# Varying a minibinder against a family 2 glycosyl transferase

The target was a family 2 glycosyl transferase from Bacteroidota.

Target sequence: MFYRRQTGQSSFLKIFTFYNHKVNPEVPRLQKAVFDSMGMSINQVFDKSFSHGSFLNHICRNVTDTDYLIFFDVDCIPTTRNWLPMLLQDLQEPGTIAGAAQTANHLRDAQNLYVSPFFFGISTKYLRELHYPDMQMTSDMDAGQHLTETIRIQQGNIKYWWPTDIEEEKWYLHHPEHTKFGLGTTYNNAIYHAFYSRENQSAGFMRKCREVLAS

Starting binder: NMEEIKKTIDQIEKLIELLIKLYKSRARAIKEGGKKGSEDAEKNSSMIESTQKQLKRNIELLIKLLKEAGF

Co-folded model of the target and the binder:
Amino acid sequence: MFYRRQTGQSSFLKIFTFYNHKVNPEVPRLQKAVFDSMGMSINQVFDKSFSHGSFLNHICRNVTDTDYLIFFDVDCIPTTRNWLPMLLQDLQEPGTIAGAAQTANHLRDAQNLYVSPFFFGISTKYLRELHYPDMQMTSDMDAGQHLTETIRIQQGNIKYWWPTDIEEEKWYLHHPEHTKFGLGTTYNNAIYHAFYSRENQSAGFMRKCREVLAS
Amino acid sequence: NMEEIKKTIDQIEKLIELLIKLYKSRARAIKEGGKKGSEDAEKNSSMIESTQKQLKRNIELLIKLLKEAGF
Repeated sequence: MFYRRQTGQSSFLKIFTFYNHKVNPEVPRLQKAVFDSMGMSINQVFDKSFSHGSFLNHICRNVTDTDYLIFFDVDCIPTTRNWLPMLLQDLQEPGTIAGAAQTANHLRDAQNLYVSPFFFGISTKYLRELHYPDMQMTSDMDAGQHLTETIRIQQGNIKYWWPTDIEEEKWYLHHPEHTKFGLGTTYNNAIYHAFYSRENQSAGFMRKCREVLAS
Repeated sequence: NMEEIKKTIDQIEKLIELLIKLYKSRARAIKEGGKKGSEDAEKNSSMIESTQKQLKRNIELLIKLLKEAGF
């Protein structure tokens, strides 16, 4: 992947993550090392006052000097360089969101798929056209679910990335062919996410980071 | 042209359904109260506001499409 640098000009894409003081500092360090090893720059934002959803709202509404925004949870990494060309291929059609498929198993009506904010990409132009749907979690909607529902209503393009390797199966997706995900899940053979990393389960994430760095 | 009108009407109907769901969620949050209830109510209000903007845009588009079709 070639990343061009031009002084005082907009970029083609920006990659963001958010974390706070509750996260083991090795997690963001290893995440950055993985991105660096692939020649990619990730903007790791540390803040004690944002929730994850309010951070996503802030970036989506204020970072307009780029064509695409790409988001990773701090415990989410690419496992191969091919993730970026694959994502950009999905996003080249106007009116598209692409990212990890999720079902909110913890909510009362957890039947709808949505694109999870732990990994997704979208154009800044499309976010403007949507009038910046709120990405925060409520008792009735998971984080990012409102954005996907808004896009679905407008018959936009939703490109789900699916579990292809699962460590410790635990939850169901409500999809006839992609039925499960687990504590460590790889999507489209390219994106690894470790669930519950901030709750003393960061060892799996850190092991995966070291595996990617050694390859 | 008539396909665009039908699509826009379908989108308006679905946005109204989403608004009804969001209003019900906000009402539940207000009734439950407390810090969590107040926070959920504010977040639902934010989602209602953005959905109302989308609904307004689609109604304006529908009016334009109907005028262009001679209605």

All structures and effects on binding described here were predicted by computer, and none was measured in a laboratory.

## 1. Gln11→Leu/Ser25→Gly/Asp40→Ser

The binder's Gln11, Ser25 and Asp40 hydrogen-bonded to the target's Gln154, Asp140 and Ser139, respectively. With all three replaced, the modelled interaction got weaker. No reliable binding position emerged, perhaps because several polar contacts were disturbed at once.

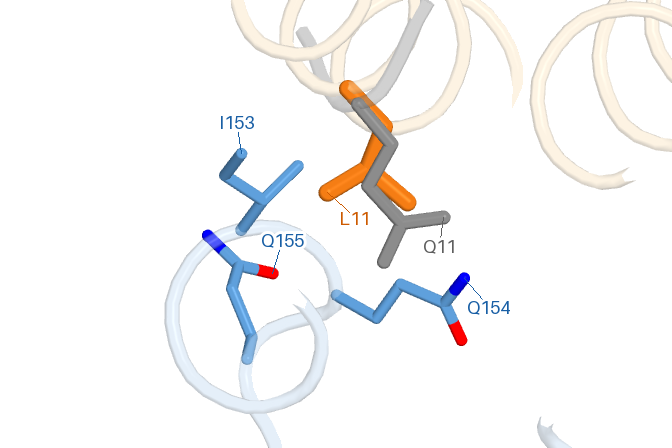
Gln11→Leu near target Ile153, Gln154 and Gln155, with the old side chain gray, the new one orange and target residues blue. Only one of the repeated predictions is pictured each time, with dashes for its possible hydrogen bonds; only those that persist from model to model count as bonds in the text.

## 2. Arg28→Lys

Arg28, on the binder's first helix, formed a salt bridge with target Asp140. The lysine mutant scored far below the starting design and could not be placed with confidence. Lysine kept the charge, so arginine's reach or forked tip probably mattered.

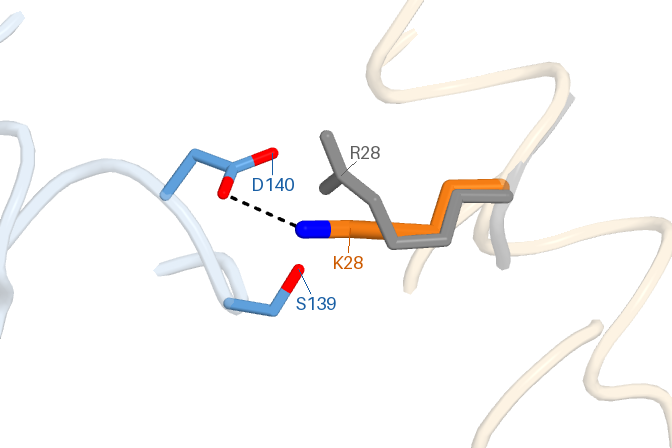
Arg28→Lys beside target Ser139 and Asp140.

## 3. Met47→Lys

On the binder's second helix, Met47 lay against target Asp134 and His146. Lysine made the modelled interaction much weaker and left the binding position uncertain. Partly burying a charge may have cost more than the nearby aspartate could repay.

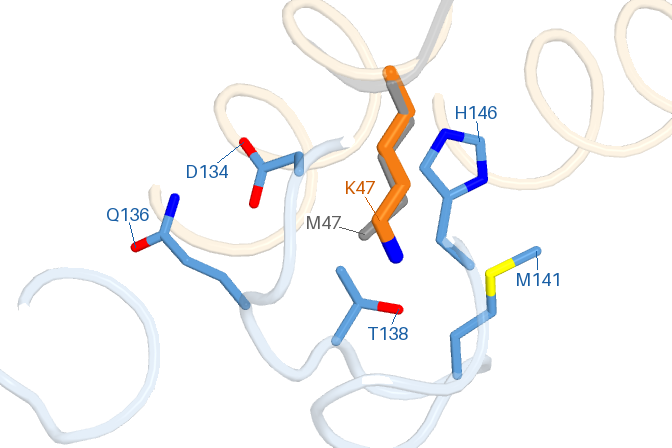
Met47→Lys, overlaid on the earlier pose, near target Asp134 and His146.

## 4. Arg57→Thr

The binder's Arg57 only grazed target Glu129 and His131. This mutant was expected to be a much stronger binder and became the best design so far.

Thr57 hydrogen-bonded to His131, and binder Ser50 settled against the same residue. Target Gln154 gained a hydrogen bond from binder Asn58 while losing one from Gln11. A short polar side chain apparently suited the histidine better than a long, positive one.

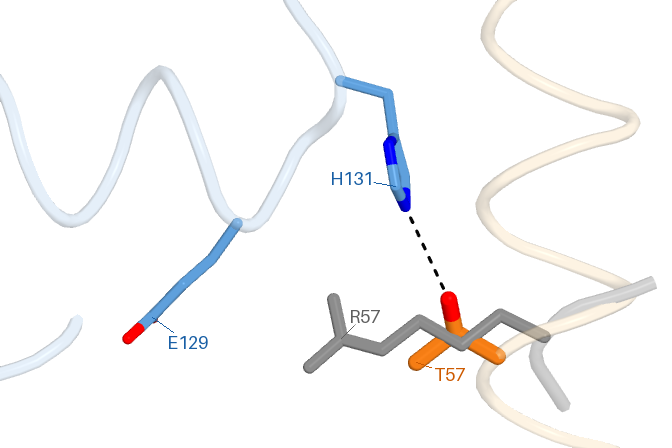
Arg57→Thr with target Glu129 and His131.

## 5. Lys43→Phe

Binder Lys43 rested on target Gln136 and Thr138 and hydrogen-bonded to the backbone of Met137. Phenylalanine scored far below the best design so far, with no dependable pose. Its rigid ring may have fitted poorly against this largely polar loop.

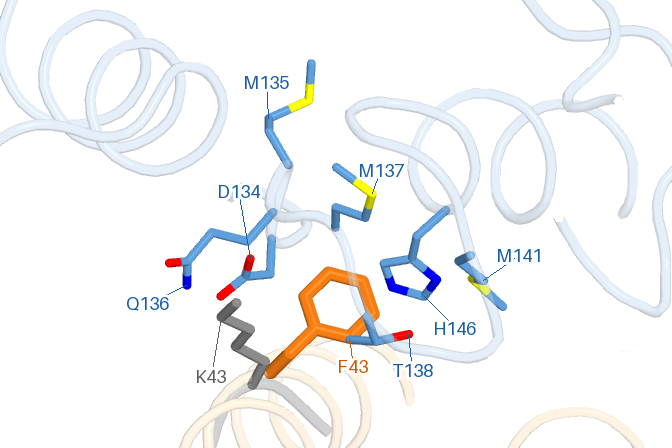
Lys43→Phe, overlaid on the earlier pose, near target Gln136, Met137 and Thr138.

## 6. Gln54→Leu

The binder's Gln54 hydrogen-bonded to the target's Thr150, Gln154 and Leu130 backbone. With leucine, the modelled interaction got stronger, and the substitution was carried forward.

Leu54 nestled against target Leu130, His131 and Gln154. Binder Gln11 regained its bond to Gln154, and binder Thr51 formed one to target His146. Nonpolar packing probably outweighed the lost hydrogen bonds, which can add little when they merely replace bonds to water.

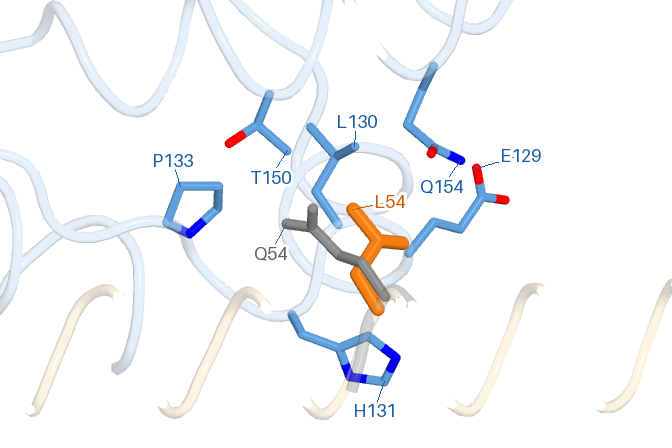
Gln54→Leu among target Leu130, His131, Thr150 and Gln154.

## 7. Lys7→Arg/Leu18→Ala/Met47→Arg

Binder Lys7 touched target Gln155, Leu18 covered Ile153, and Met47 met Asp134 and His146. The mutant scored far below the best design so far.

Arg7 kept its contact, and Arg47 even added a salt bridge to Asp134 and hydrogen bonds to target Gln136 and Thr138. However, Ala18 hardly reached Ile153, and binder Lys14 and Ser46 lost their contacts. The lost packing may have outweighed the new bonds.

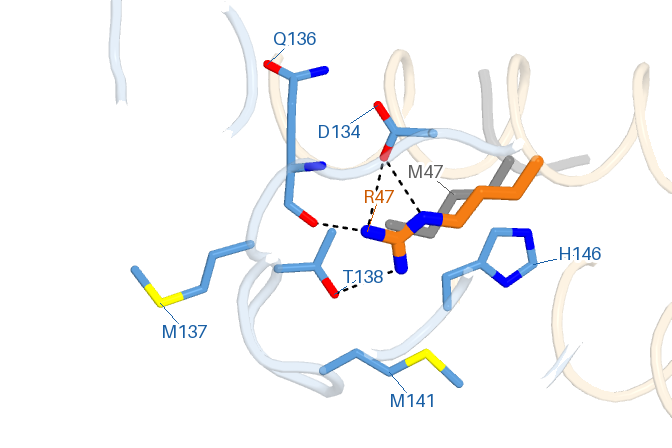
Met47→Arg with target Asp134, Gln136, Thr138 and His146.

## 8. Lys53→Leu

Binder Lys53 leaned on target His131. The modelled interaction was essentially unchanged with leucine, which was not kept. Leu53 made the same contact, suggesting that the lysine's charge contributed little.

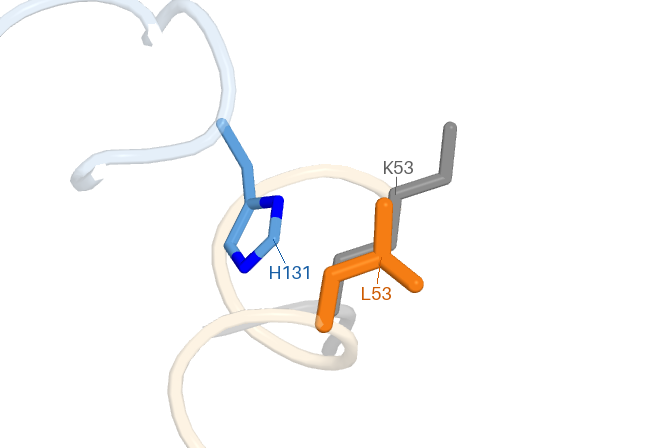
Lys53→Leu beside target His131.

## 9. Leu15→Tyr

The binder's Leu15 sat against target Ile153. Tyrosine scored about level with it, so leucine stayed. Tyr15 still touched Ile153 and hydrogen-bonded to target Gln154, but binder Gln11 lost its bond to that glutamine and Leu54 its packing there. Gains and losses plausibly cancelled.

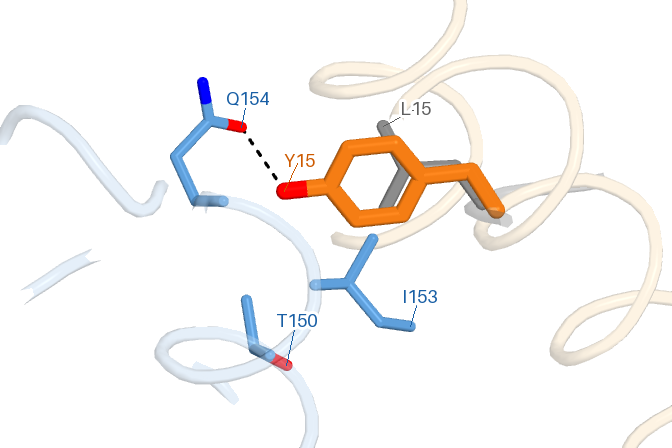
Leu15→Tyr near target Thr150, Ile153 and Gln154.

## 10. Leu18→Gly/Arg28→Leu/Met47→Val

Binder Leu18 contacted target Ile153, Arg28 paired with Asp140, and Met47 lay on Asp134 and His146. This mutant was expected to be a far weaker binder, and its placement was unresolved. Shrinking two packing side chains while removing a salt bridge probably left too little grip.

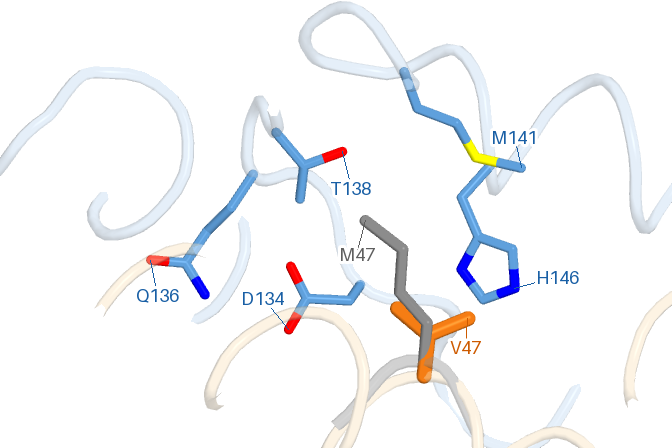
Met47→Val, overlaid on the earlier pose, near target Asp134 and His146.

## 11. Asp40→Gln/Met47→His/Leu54→Tyr

The binder's Asp40 held target Thr138 and Ser139, Met47 met Asp134 and His146, and Leu54 touched Leu130, His131 and Gln154. The modelled interaction became much weaker, with no trustworthy pose. All three substitutions altered contacts along the second helix, so none could be blamed individually.

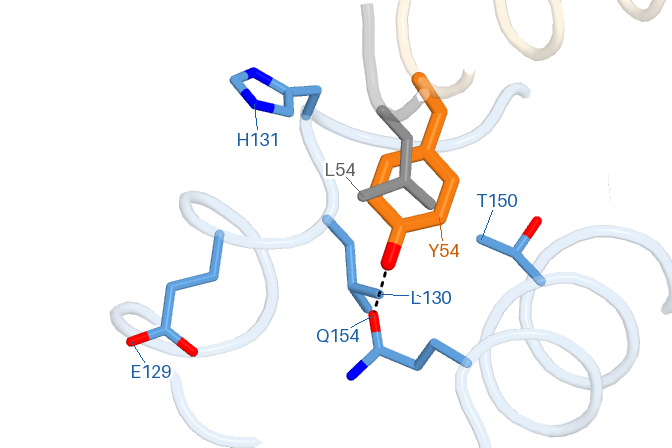
Leu54→Tyr among target Leu130, His131 and Gln154.

## 12. Lys21→His/Arg28→Tyr/Met47→Phe

Binder Lys21 brushed target Met141, Arg28 bridged to Asp140, and Met47 contacted Asp134 and His146. The combination scored below the best design so far.

Tyr28 found no lasting partner, while His21 hydrogen-bonded to Asp140 and Phe47 extended methionine's contacts to target Thr138. Losing the salt bridge was a likely cost, perhaps softened by His21.

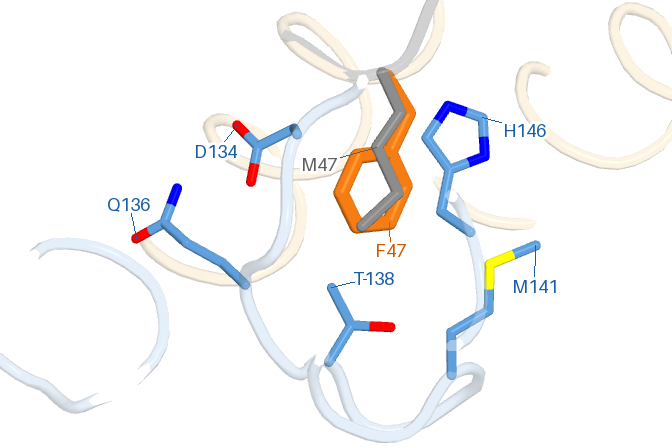
Met47→Phe with target Asp134, Thr138 and His146.

## 13. Ser50→Ile

The binder's Ser50 lay just within reach of target His146 and the stretch from Leu130 to Asp134. Isoleucine greatly weakened the modelled interaction. The binder shifted, its Ser46 and Leu54 losing their packing against Asp134 and Leu130, while Ile50 gained no firm contact. The branched side chain probably lacked room.

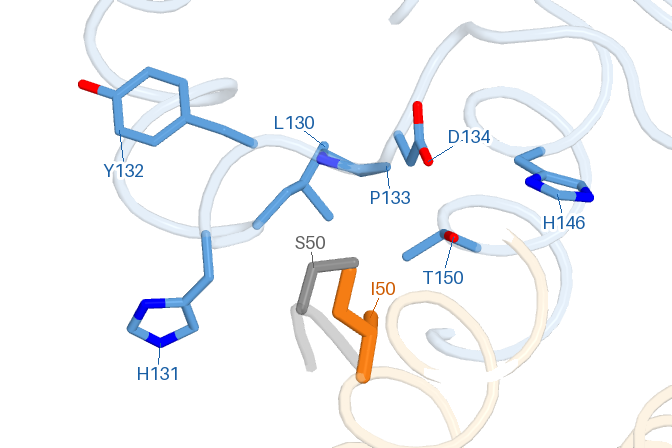
Ser50→Ile facing target Leu130 through Asp134 and His146.

## 14. Lys43→Thr

Binder Lys43 still touched target Gln136 and Thr138 and bonded to the Met137 backbone. The threonine mutant scored about the same and was not adopted. Thr43 kept the packing without the hydrogen bond, so that bond seemed dispensable, and phenylalanine's earlier penalty more likely reflected its bulky ring.

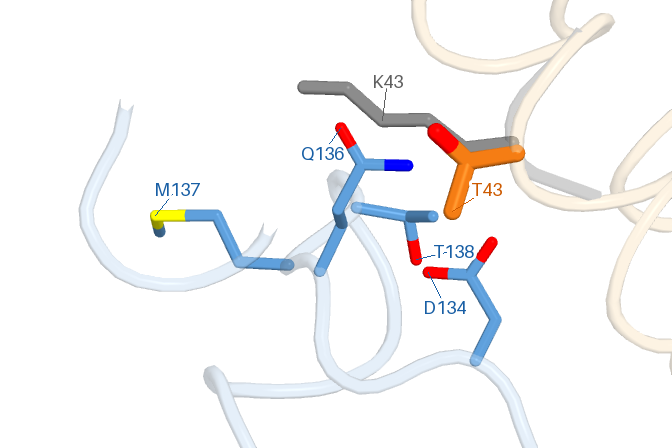
Lys43→Thr beside target Gln136, Met137 and Thr138.

## 15. Lys7→Gln/Lys21→Asp/Ser50→Leu

The binder's Lys7 contacted target Gln155, while Lys21 skimmed Met141 and Ser50 the region around His131. The mutant was expected to bind far more weakly and had no well-defined pose. Crowding at position 50 was one possible cause, as was placing Asp21 near an acidic target surface.

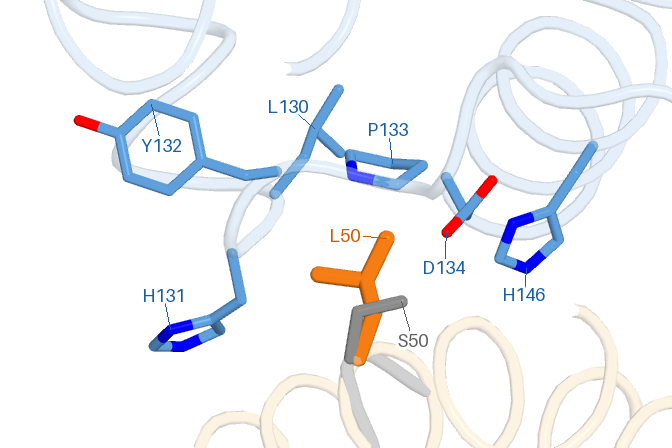
Ser50→Leu, overlaid on the earlier pose, facing target Leu130 through Asp134.

## 16. Gln11→Arg/Ser25→Arg/Thr57→Glu

Binder Gln11, Ser25 and Thr57 hydrogen-bonded to the target's Gln154 backbone, Asp140 and His131, respectively. The mutant scored above the best design so far and replaced it.

Arg11 lay along target Gln154 and hydrogen-bonded to Gln155, which also gained bonds from binder Asp10 and the Lys7 backbone. Arg25 rested on Asp140 and formed a salt bridge with target Asp109, while Glu57 both bonded to and pressed against His131. Longer side chains probably engaged more of the target, though their separate contributions were untested.

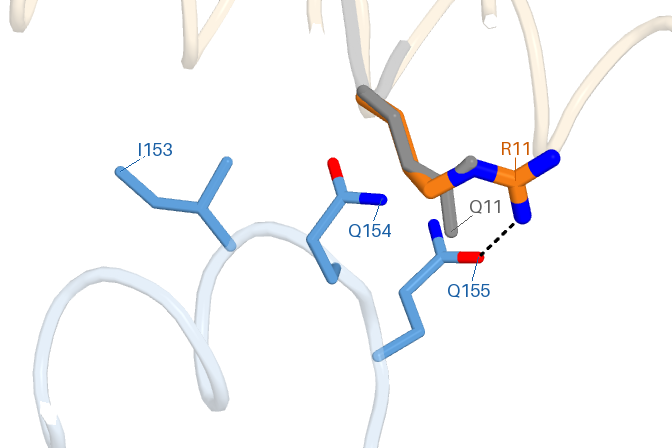
Gln11→Arg near target Ile153, Gln154 and Gln155.

## 17. Ser50→Leu

Binder Ser50 now sat against target His131. With leucine as the only substitution, the modelled interaction got much weaker. Leu50 touched target His131, Pro133 and Asp134, but binder Ser46 lost its packing against Asp134. As with isoleucine, extra bulk seemed to disturb a close fit.

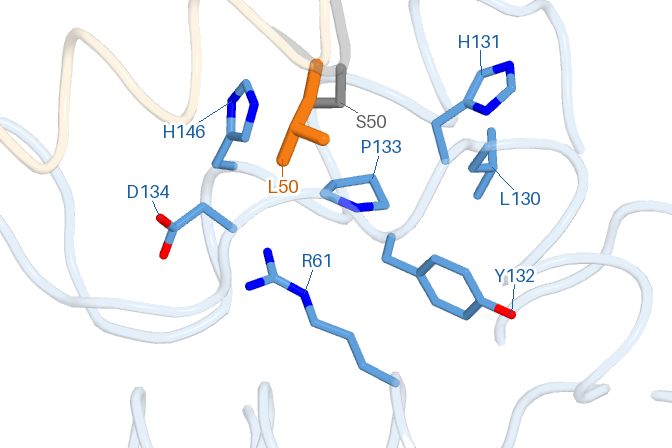
Ser50→Leu with target His131, Pro133 and Asp134.

## What this target wants from a binder

Mutant 16 was the best overall. It carried Gln11→Arg/Ser25→Arg/Gln54→Leu/Arg57→Glu relative to the start and was expected to be a much stronger binder.

Final binder: NMEEIKKTIDRIEKLIELLIKLYKRRARAIKEGGKKGSEDAEKNSSMIESTQKLLKENIELLIKLLKEAGF

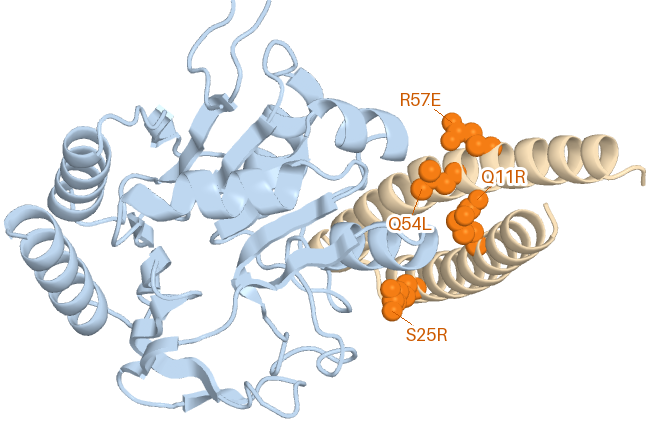
The final complex, with the target pale blue, the binder pale orange and side chains that differ from the start as orange spheres.

On the binder's first helix, the predictions favored Arg28 opposite target Asp140 and nonpolar side chains at 15 and 18 over target Ile153. Arg11 and Arg25, reaching target Gln155 and Asp109, were favored as part of a combination with Glu57.

On the second helix, they favored Met47 against target Asp134 and His146, Leu54 beside target Leu130, and a hydrogen-bonding partner for target His131 at 57, either threonine or glutamate. Binder Asp40 held target Ser139, although it was never varied alone. Tyr15, Thr43 and Leu53 were tolerated in the binder without benefit.

The predictions argued most clearly against lysine at binder positions 28 or 47, phenylalanine at 43, arginine at 57 and bulk at 50, where a small serine appeared to leave room for its neighbors to reach the target.